Nanobody variants against the bacterial UPF0102 protein C809_02548

The surface covered by the nanobody in this study lay on C809_02548, a bacterial protein of the UPF0102 family. It comprised a stretch of helix, the loop that followed it, the end of a strand with its adjoining loop, and the C-terminal tail.

Target sequence: MNTRKKGMEYERAAAGYLQRCGVRILEYNYRNRRGEIDLIGKDGEYTVFFEVKYRKDDKKGSPAQAVHFTKQKTICKVADYYRMMHGMGEFAAVRYDVVAIEGENITWYKNAFVHIYT

Starting nanobody sequence: EVQLVESGGGLVQPGRSLTLSCAASGFISDDDAMGWYRQAPGKQRELVAAIIDDMTNYADSVKGRFTISRDNAKNSIYLQMNSLRPEDTALYYCARGDLYSDYGYYDYWGQGTQVTVSS

Predicted complex (target, then binder):
Amino acid sequence: MNTRKKGMEYERAAAGYLQRCGVRILEYNYRNRRGEIDLIGKDGEYTVFFEVKYRKDDKKGSPAQAVHFTKQKTICKVADYYRMMHGMGEFAAVRYDVVAIEGENITWYKNAFVHIYT
Amino acid sequence: EVQLVESGGGLVQPGRSLTLSCAASGFISDDDAMGWYRQAPGKQRELVAAIIDDMTNYADSVKGRFTISRDNAKNSIYLQMNSLRPEDTALYYCARGDLYSDYGYYDYWGQGTQVTVSS
């Protein structure tokens, strides 16, 4: 209960930050049997698939690099599902970003990884 | 190779119903993305409804009036269209995409079936 509630709080904080930066949030916790995406939004012409990462003790490091390749593949497959469910065309602009929360600091890493094709 | 054939279009009065069918020549499964698109004269083709697995999505203009369904035993998908309006007039296409192709779009299309709603 508390862990799920805290996860929701972090995702809501990331969404609030992104909205203040001009992103329109389309989906929260978009999931299917292949995985989930924390947030989906519009940033200009881009449909952006966001991973939200939280670090409790402000440790040094690159939170963008913390998204393991296996997780990146999962996010990309869920994104393909989203694109098909919403009729997005072959040339629709998409992007994969990370929002890192370190204490009270929120950092937005655009283009954290590229689409993974199999 | 998958070939898609739509049927069930026609001329109907506003407020009436139609059921469109799309028969696939190849195997389709719950993992295949199937969709109905439509294109009205002078407009771009738009997604009407999509189904993957047991999940569906609809264009806002048809929510509550149209229902997409899948029958894997008959290798078919359907679009039940209720409370039809003149603005639903369009050529309706069945579309299929393979989620494992990693392209995120539909790459198989039928020839279309015409739906005309007029008083």

All structures and effects on binding described here came from a structure prediction model, and none from laboratory measurement. Residues were numbered sequentially along each chain, without an antibody numbering scheme, and CDR1 to CDR3 denote the nanobody's three variable loops. Each round altered the current lead and was judged against it. The first lead was the starting design, which could not be placed on the target with confidence.

Round 1 made the change Tyr100→Phe in CDR3, and predicted binding stayed about the same. Neither version had a reliable position on the target, so no contacts could show what removing the hydroxyl did. The starting design remained the current lead.

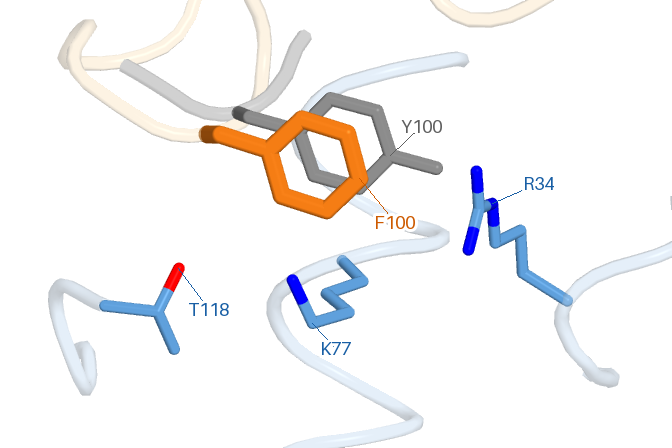
Tyr100→Phe is shown with the old side chain in gray, the new one in orange, and target residues Arg34, Lys77 and Thr118 in blue. Each close-up shows one of several predicted models, with close polar atoms joined by dashes; a bond that most other predictions lack is treated as absent in the text.

Round 2 introduced Asp102→Gly, also in CDR3, and predicted binding was far stronger. The nanobody now took a defined position, with the backbone of Gly102 hydrogen-bonded to target His115. Glycine permits backbone angles that other residues disfavor, and removing the carboxylate may also have relieved repulsion from the target's nearby Asp80. This variant became the current lead.

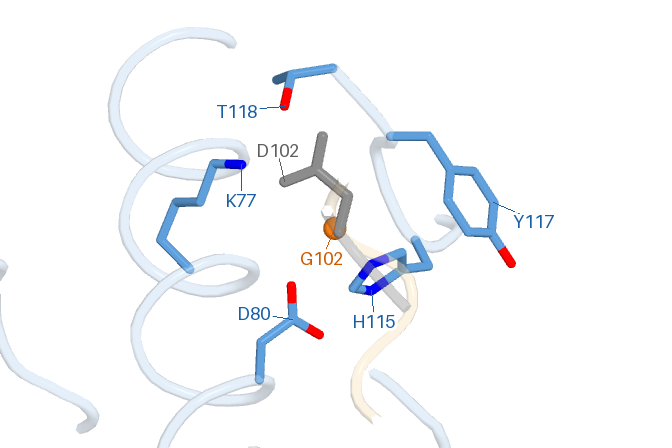
Asp102→Gly is shown among target residues Lys77, Asp80, His115, Tyr117 and Thr118.

In round 3, Met55→Glu in CDR2 and Leu99→Ile in CDR3 left predicted binding essentially unchanged. Met55 had grazed target Met85, and glutamate made similarly faint contact with Tyr81 and Met85. Leu99 had rested on the target helix at Asp80, Tyr81 and Met84, whereas isoleucine lay against Arg34 and Met84. One aliphatic side chain apparently could stand in for another, but neither change was kept.

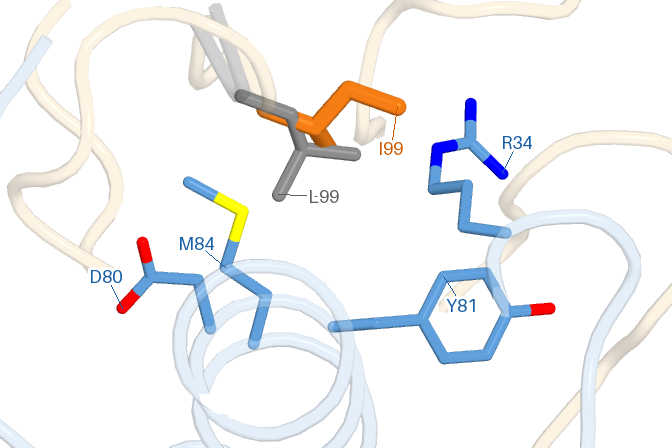
Leu99→Ile appears beside target Arg34, Asp80, Tyr81 and Met84.

Round 4 paired Ile52→Leu with Asn57→Gly in CDR2, and the variant was expected to be a far weaker binder. Ile52 had pressed against target Tyr81 and Met85, while Asn57 had lain against Met85 and hydrogen-bonded to its backbone. The variant could no longer be placed reliably, perhaps because both holds on the helix were disturbed together. It was set aside.

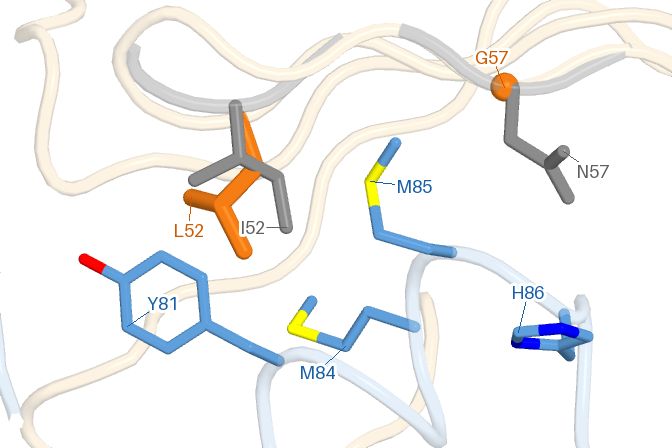
Ile52→Leu and Asn57→Gly are drawn with target Tyr81, Met84, Met85 and His86.

With Gly104→Lys and Tyr106→Glu in CDR3, round 5 gave much weaker predicted binding. Gly104 had skimmed target Asp80, Arg83, Met84 and Met88, and Tyr106 had covered Met84 while hydrogen-bonding to its backbone. No dependable complex emerged for the variant. Lysine may have been unwelcome beside Arg83, and glutamate is a poor substitute for an aromatic ring against methionine. The current lead stood.

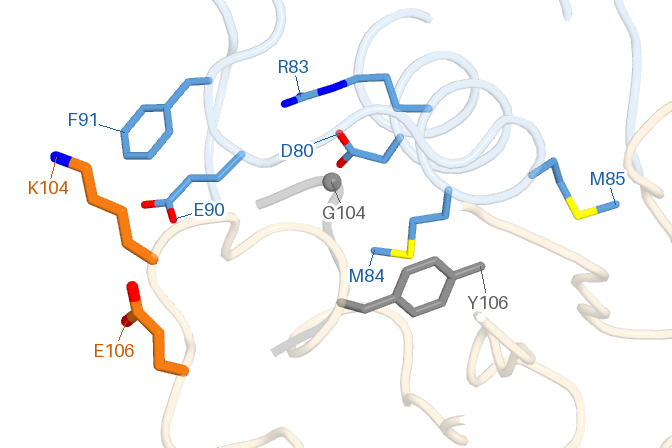
Gly104→Lys and Tyr106→Glu are laid onto the earlier design's pose near target Asp80, Arg83, Met84 and Glu90.

Round 6 combined Ala50→Val in CDR2 with Tyr103→Asp in CDR3, and predicted binding was weaker. Both positions kept their partners: residue 50 still met target Met85, and residue 103 retained its backbone hydrogen bond to Arg83 and its contact with Tyr117. Elsewhere, nanobody Asp31 lost its salt bridge to target Arg34 and Leu99 left Asp80 and Met84, although Tyr100 gained contact with Arg34. Added bulk or charge may have shifted the loops. Both changes were dropped.

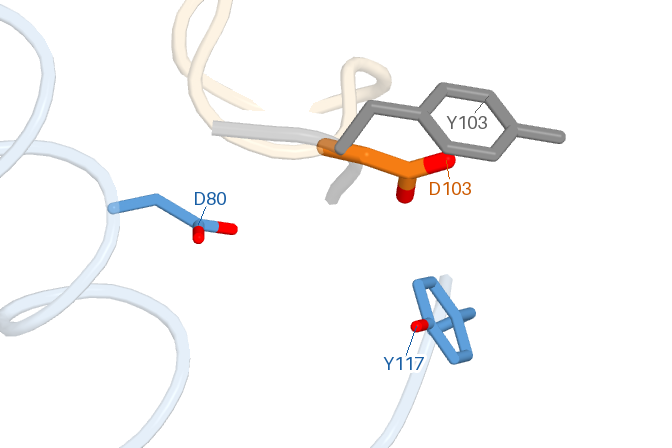
Tyr103→Asp is shown with target Asp80 and Tyr117.

Round 7 brought Ala33→Gly in CDR1 together with Met55→Glu, and the variant was expected to be a stronger binder. Alanine had sat against target Met84, which glycine only brushed, and nanobody Ile52 now reached that methionine. Residue 55 went from grazing target Met85 to grazing both Tyr81 and Met85. Losing a methyl group may have let the helix settle closer to Ile52, although neither change was tested alone. Both passed into the current lead.

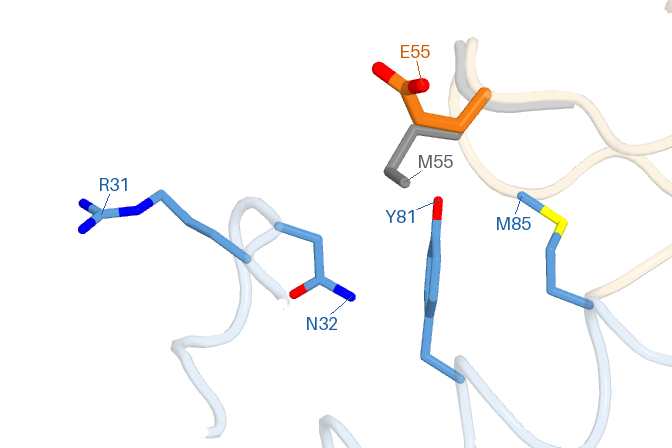
Met55→Glu appears with target Arg31, Asn32, Tyr81 and Met85.

In round 8, Gly97→Leu in CDR3 made predicted binding far weaker. Gly97 had been just within reach of target Met84, and with leucine the nanobody's position became uncertain. There was probably no room for a large side chain so close to the methionine, and glycine was retained.

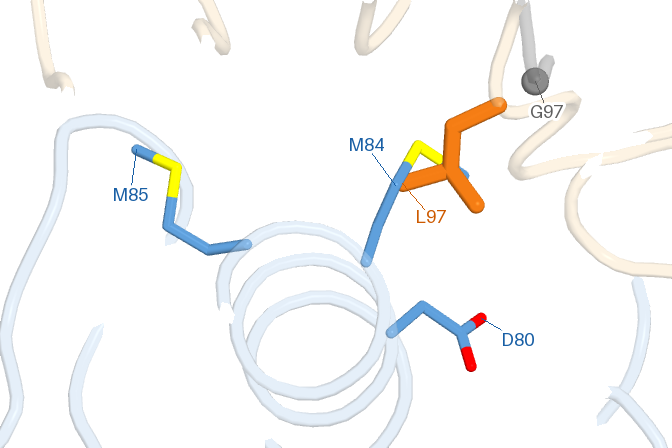
Gly97→Leu is laid onto the earlier design's pose beside target Asp80, Met84 and Met85.

Round 9 applied Ile52→Leu and Asn57→Gly to the newer lead, and predicted binding was again far weaker. This time the contacts could be read. Ile52 had spanned target Tyr81, Met84 and Met85, but leucine kept only Tyr81, adding a backbone hydrogen bond to it. Gly57 lost the asparagine's hydrogen bond to Met85 and scarcely reached that residue. Nanobody Asp30 also lost its backbone bond to target Arg34. New contacts from nanobody Asp53 to Tyr81 and from Leu99 to Arg34 apparently could not repay a looser hold on the methionines, and the pair was discarded.

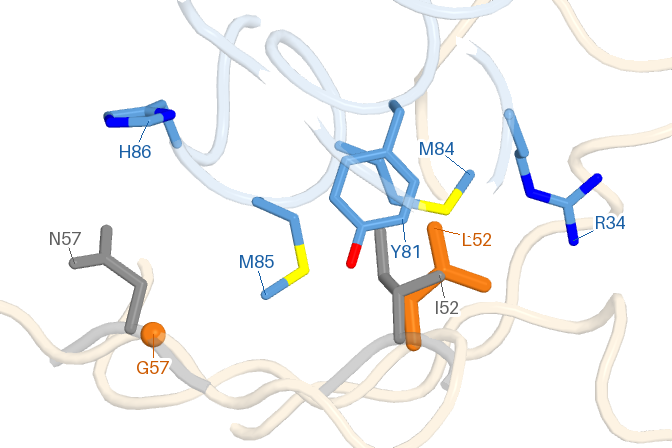
Ile52→Leu and Asn57→Gly are shown among target Arg34, Tyr81, Met84, Met85 and His86.

Round 10 tested Gly102→Gln and Gly104→Tyr in CDR3, giving a variant expected to be a weaker binder. Gln102 traded the bond to target His115 for contact with Tyr117 and Thr118, including a hydrogen bond to the latter's backbone. Where Gly104 had only skimmed the surface, tyrosine lay against target Asp80, Arg83 and Glu90 and bonded to the Glu90 backbone. However, nanobody Asp30 and Tyr100 lost their backbone bonds to Arg34 and Thr118, respectively, and Tyr103 left target Tyr117. The larger side chains seemed to gain contacts at their neighbors' expense, and both glycines stayed.

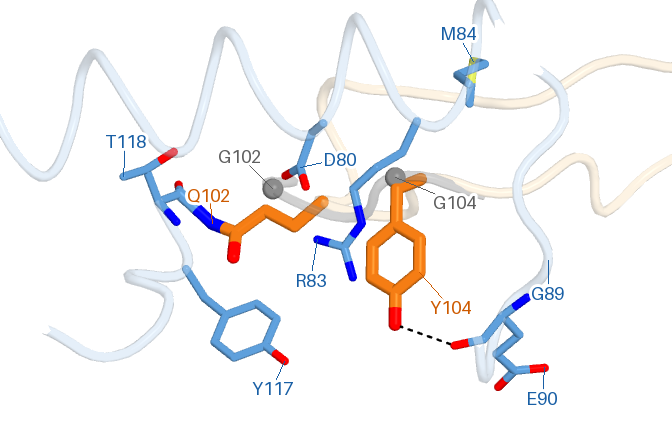
Gly102→Gln and Gly104→Tyr are drawn with target Asp80, Arg83, Glu90, Tyr117 and Thr118.

In round 11, Asp30→Glu in CDR1 and Leu99→Arg in CDR3 led to weaker predicted binding. Neither new residue held a steady contact, so the backbone bond to target Arg34 and the leucine's cover of Asp80, Tyr81 and Met84 were gone. Nanobody Asp31 gained a backbone bond to Arg34, while Tyr100 lost its own to Thr118. Charged arginine was plausibly a poor match for a patch that had accepted leucine and isoleucine. The current lead was unchanged.

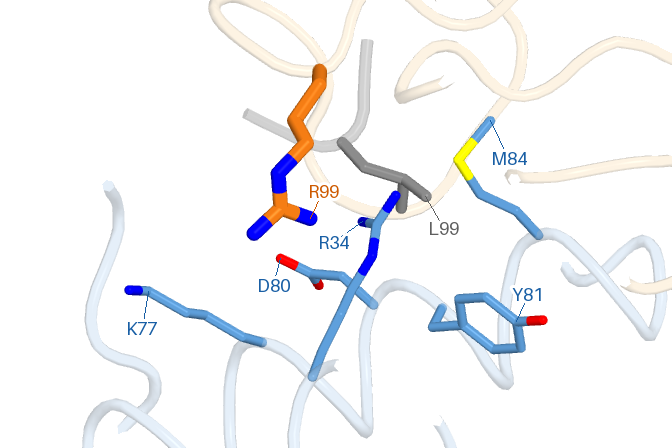
Leu99→Arg appears among target Arg34, Lys77, Asp80, Tyr81 and Met84.

Round 12 joined Ile52→Val to Gly102→Lys, and predicted binding was much weaker. The variant had no trustworthy placement. Valine, one carbon smaller, may have fallen short of isoleucine's reach across target Tyr81, Met84 and Met85, and lysine may have disfavored the backbone shape that met His115. Their effects could not be separated, and neither was carried forward.

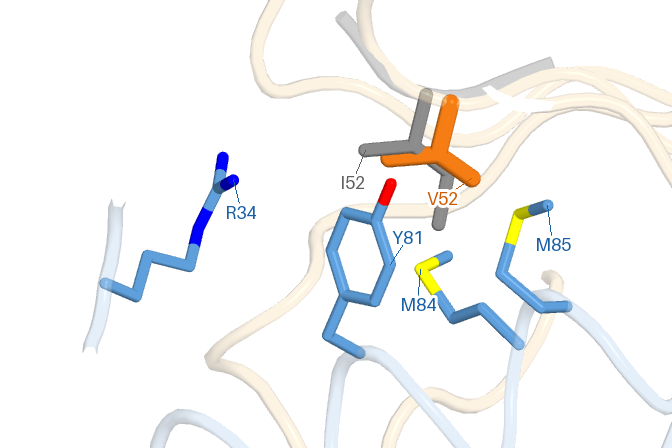
Ile52→Val is shown beside target Arg34, Tyr81, Met84 and Met85.

The single change of round 13, Gly33→Val in CDR1, was expected to give a weaker binder. Valine made fuller contact with target Met84 than glycine had, but nanobody Ile52 lost that methionine and Asp30 lost its backbone bond to Arg34. As with the earlier alanine, a side chain here seemed to compete with Ile52 for Met84. Glycine was kept.

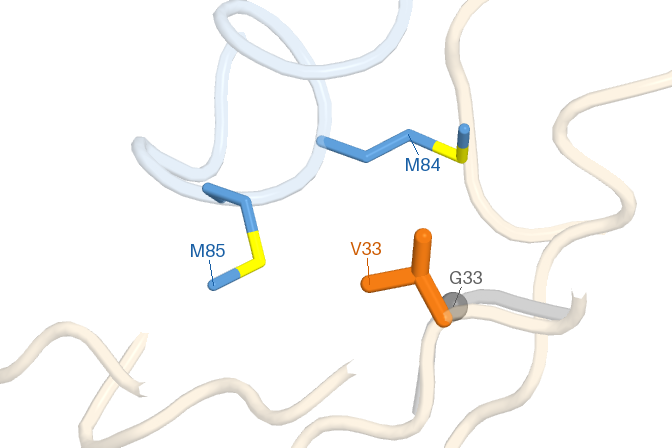
Gly33→Val is drawn with target Met84 and Met85.

Round 14 introduced Asp53→Trp and Glu55→Asp in CDR2, and predicted binding was stronger. Asp53 had touched target Arg33 and formed salt bridges with Arg33 and Arg34; tryptophan instead spread across Asn32, both arginines and Tyr81. An indole ring can lie against arginine and tyrosine side chains, which may have outweighed the lost charge pairing. Asp55 replaced the glutamate's faint contacts by resting on Tyr81 and hydrogen-bonding to it. Either change could have driven the gain, which came although nanobody Asp30 lost its bond to Arg34 and Ile52 its contact with Met84. The variant became the current lead.

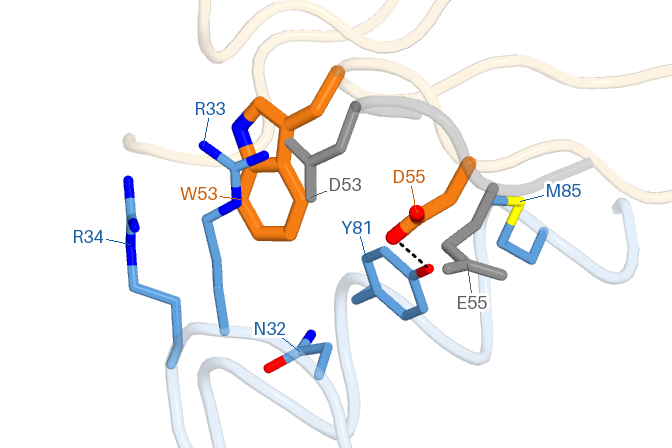
Asp53→Trp and Glu55→Asp appear with target Asn32, Arg33, Arg34, Tyr81 and Met85.

In round 15, Gly33→Asp in CDR1 and Ala50→Phe in CDR2 made predicted binding far weaker. These small residues had faced target Met84 and Met85, respectively, and their replacement left the complex poorly defined. A charge beside one methionine or a bulky ring against the other could have been responsible. Neither change was adopted.

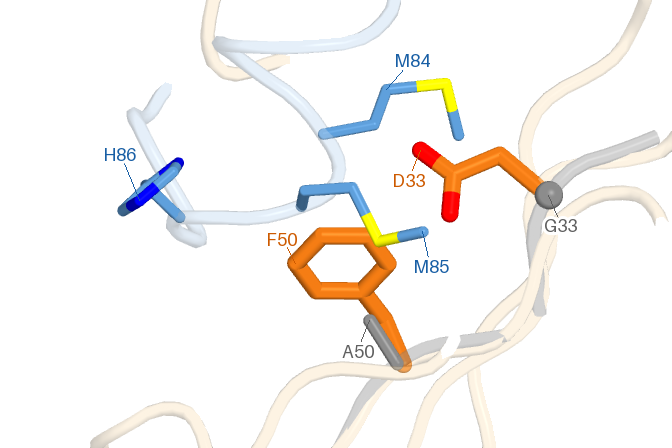
Gly33→Asp and Ala50→Phe are laid onto the earlier design's pose near target Met84, Met85 and His86.

Round 16 tried Tyr103→Asn in CDR3, with little effect on predicted binding. Asparagine preserved the backbone hydrogen bond to target Arg83 but gave up contact with Tyr117. The ring thus seemed dispensable, suggesting that round 6 had suffered from the aspartate's charge or from Val50. The current lead kept its tyrosine.

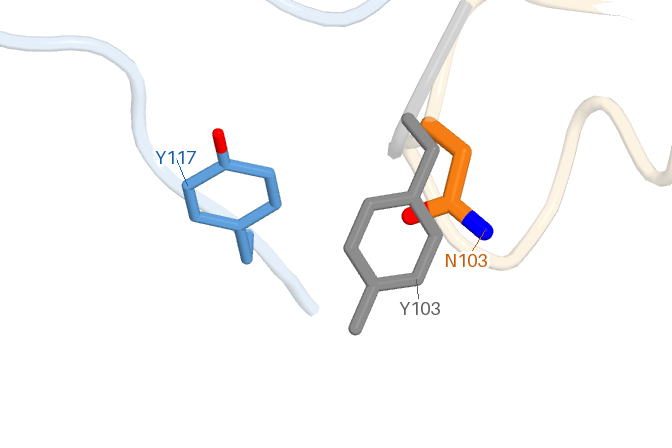
Tyr103→Asn is shown beside target Tyr117.

The best design overall was that of round 14, which differed from the start by Ala33→Gly, Asp53→Trp, Met55→Asp and Asp102→Gly. Its interface was modelled with confidence, and it was expected to be a far stronger binder than the starting nanobody.

Final nanobody sequence: EVQLVESGGGLVQPGRSLTLSCAASGFISDDDGMGWYRQAPGKQRELVAAIIWDDTNYADSVKGRFTISRDNAKNSIYLQMNSLRPEDTALYYCARGDLYSGYGYYDYWGQGTQVTVSS

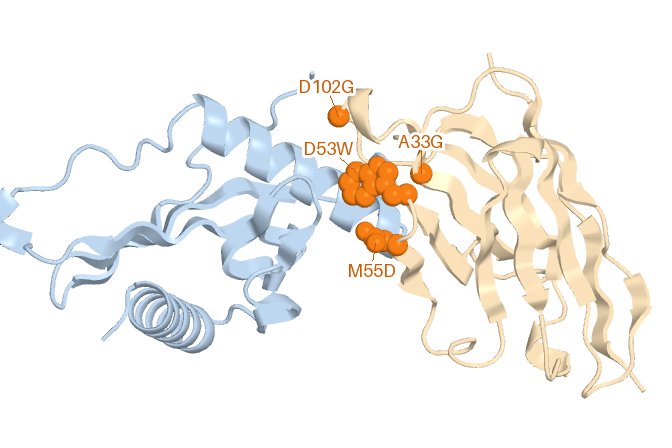
The whole final complex is shown with the target in pale blue, the nanobody in pale orange, and side chains that differ from the start as orange spheres.

The predictions favored a close, largely nonpolar fit around target Tyr81, Met84 and Met85. The nanobody supplied it with a small Ala50, a branched Ile52 and an aliphatic residue at 99, while Asn57 and Tyr106 added hydrogen bonds to the helix backbone. Tryptophan at 53 and aspartate at 55 were favored as a pair, alongside the salt bridge from Asp31 to target Arg34. Framework Leu47 covered target His86 and Gly87, and Tyr105 met Glu90, though neither was varied. Glycine was preferred at nanobody positions 33, 97 and 102, and probably at 104, while position 103 seemed to contribute mainly through its backbone. The changes to avoid, several of them judged only in pairs, were bulk or charge at those glycines, larger residues at 50, charge at 99 or 106, and the joint replacement of Ile52 and Asn57.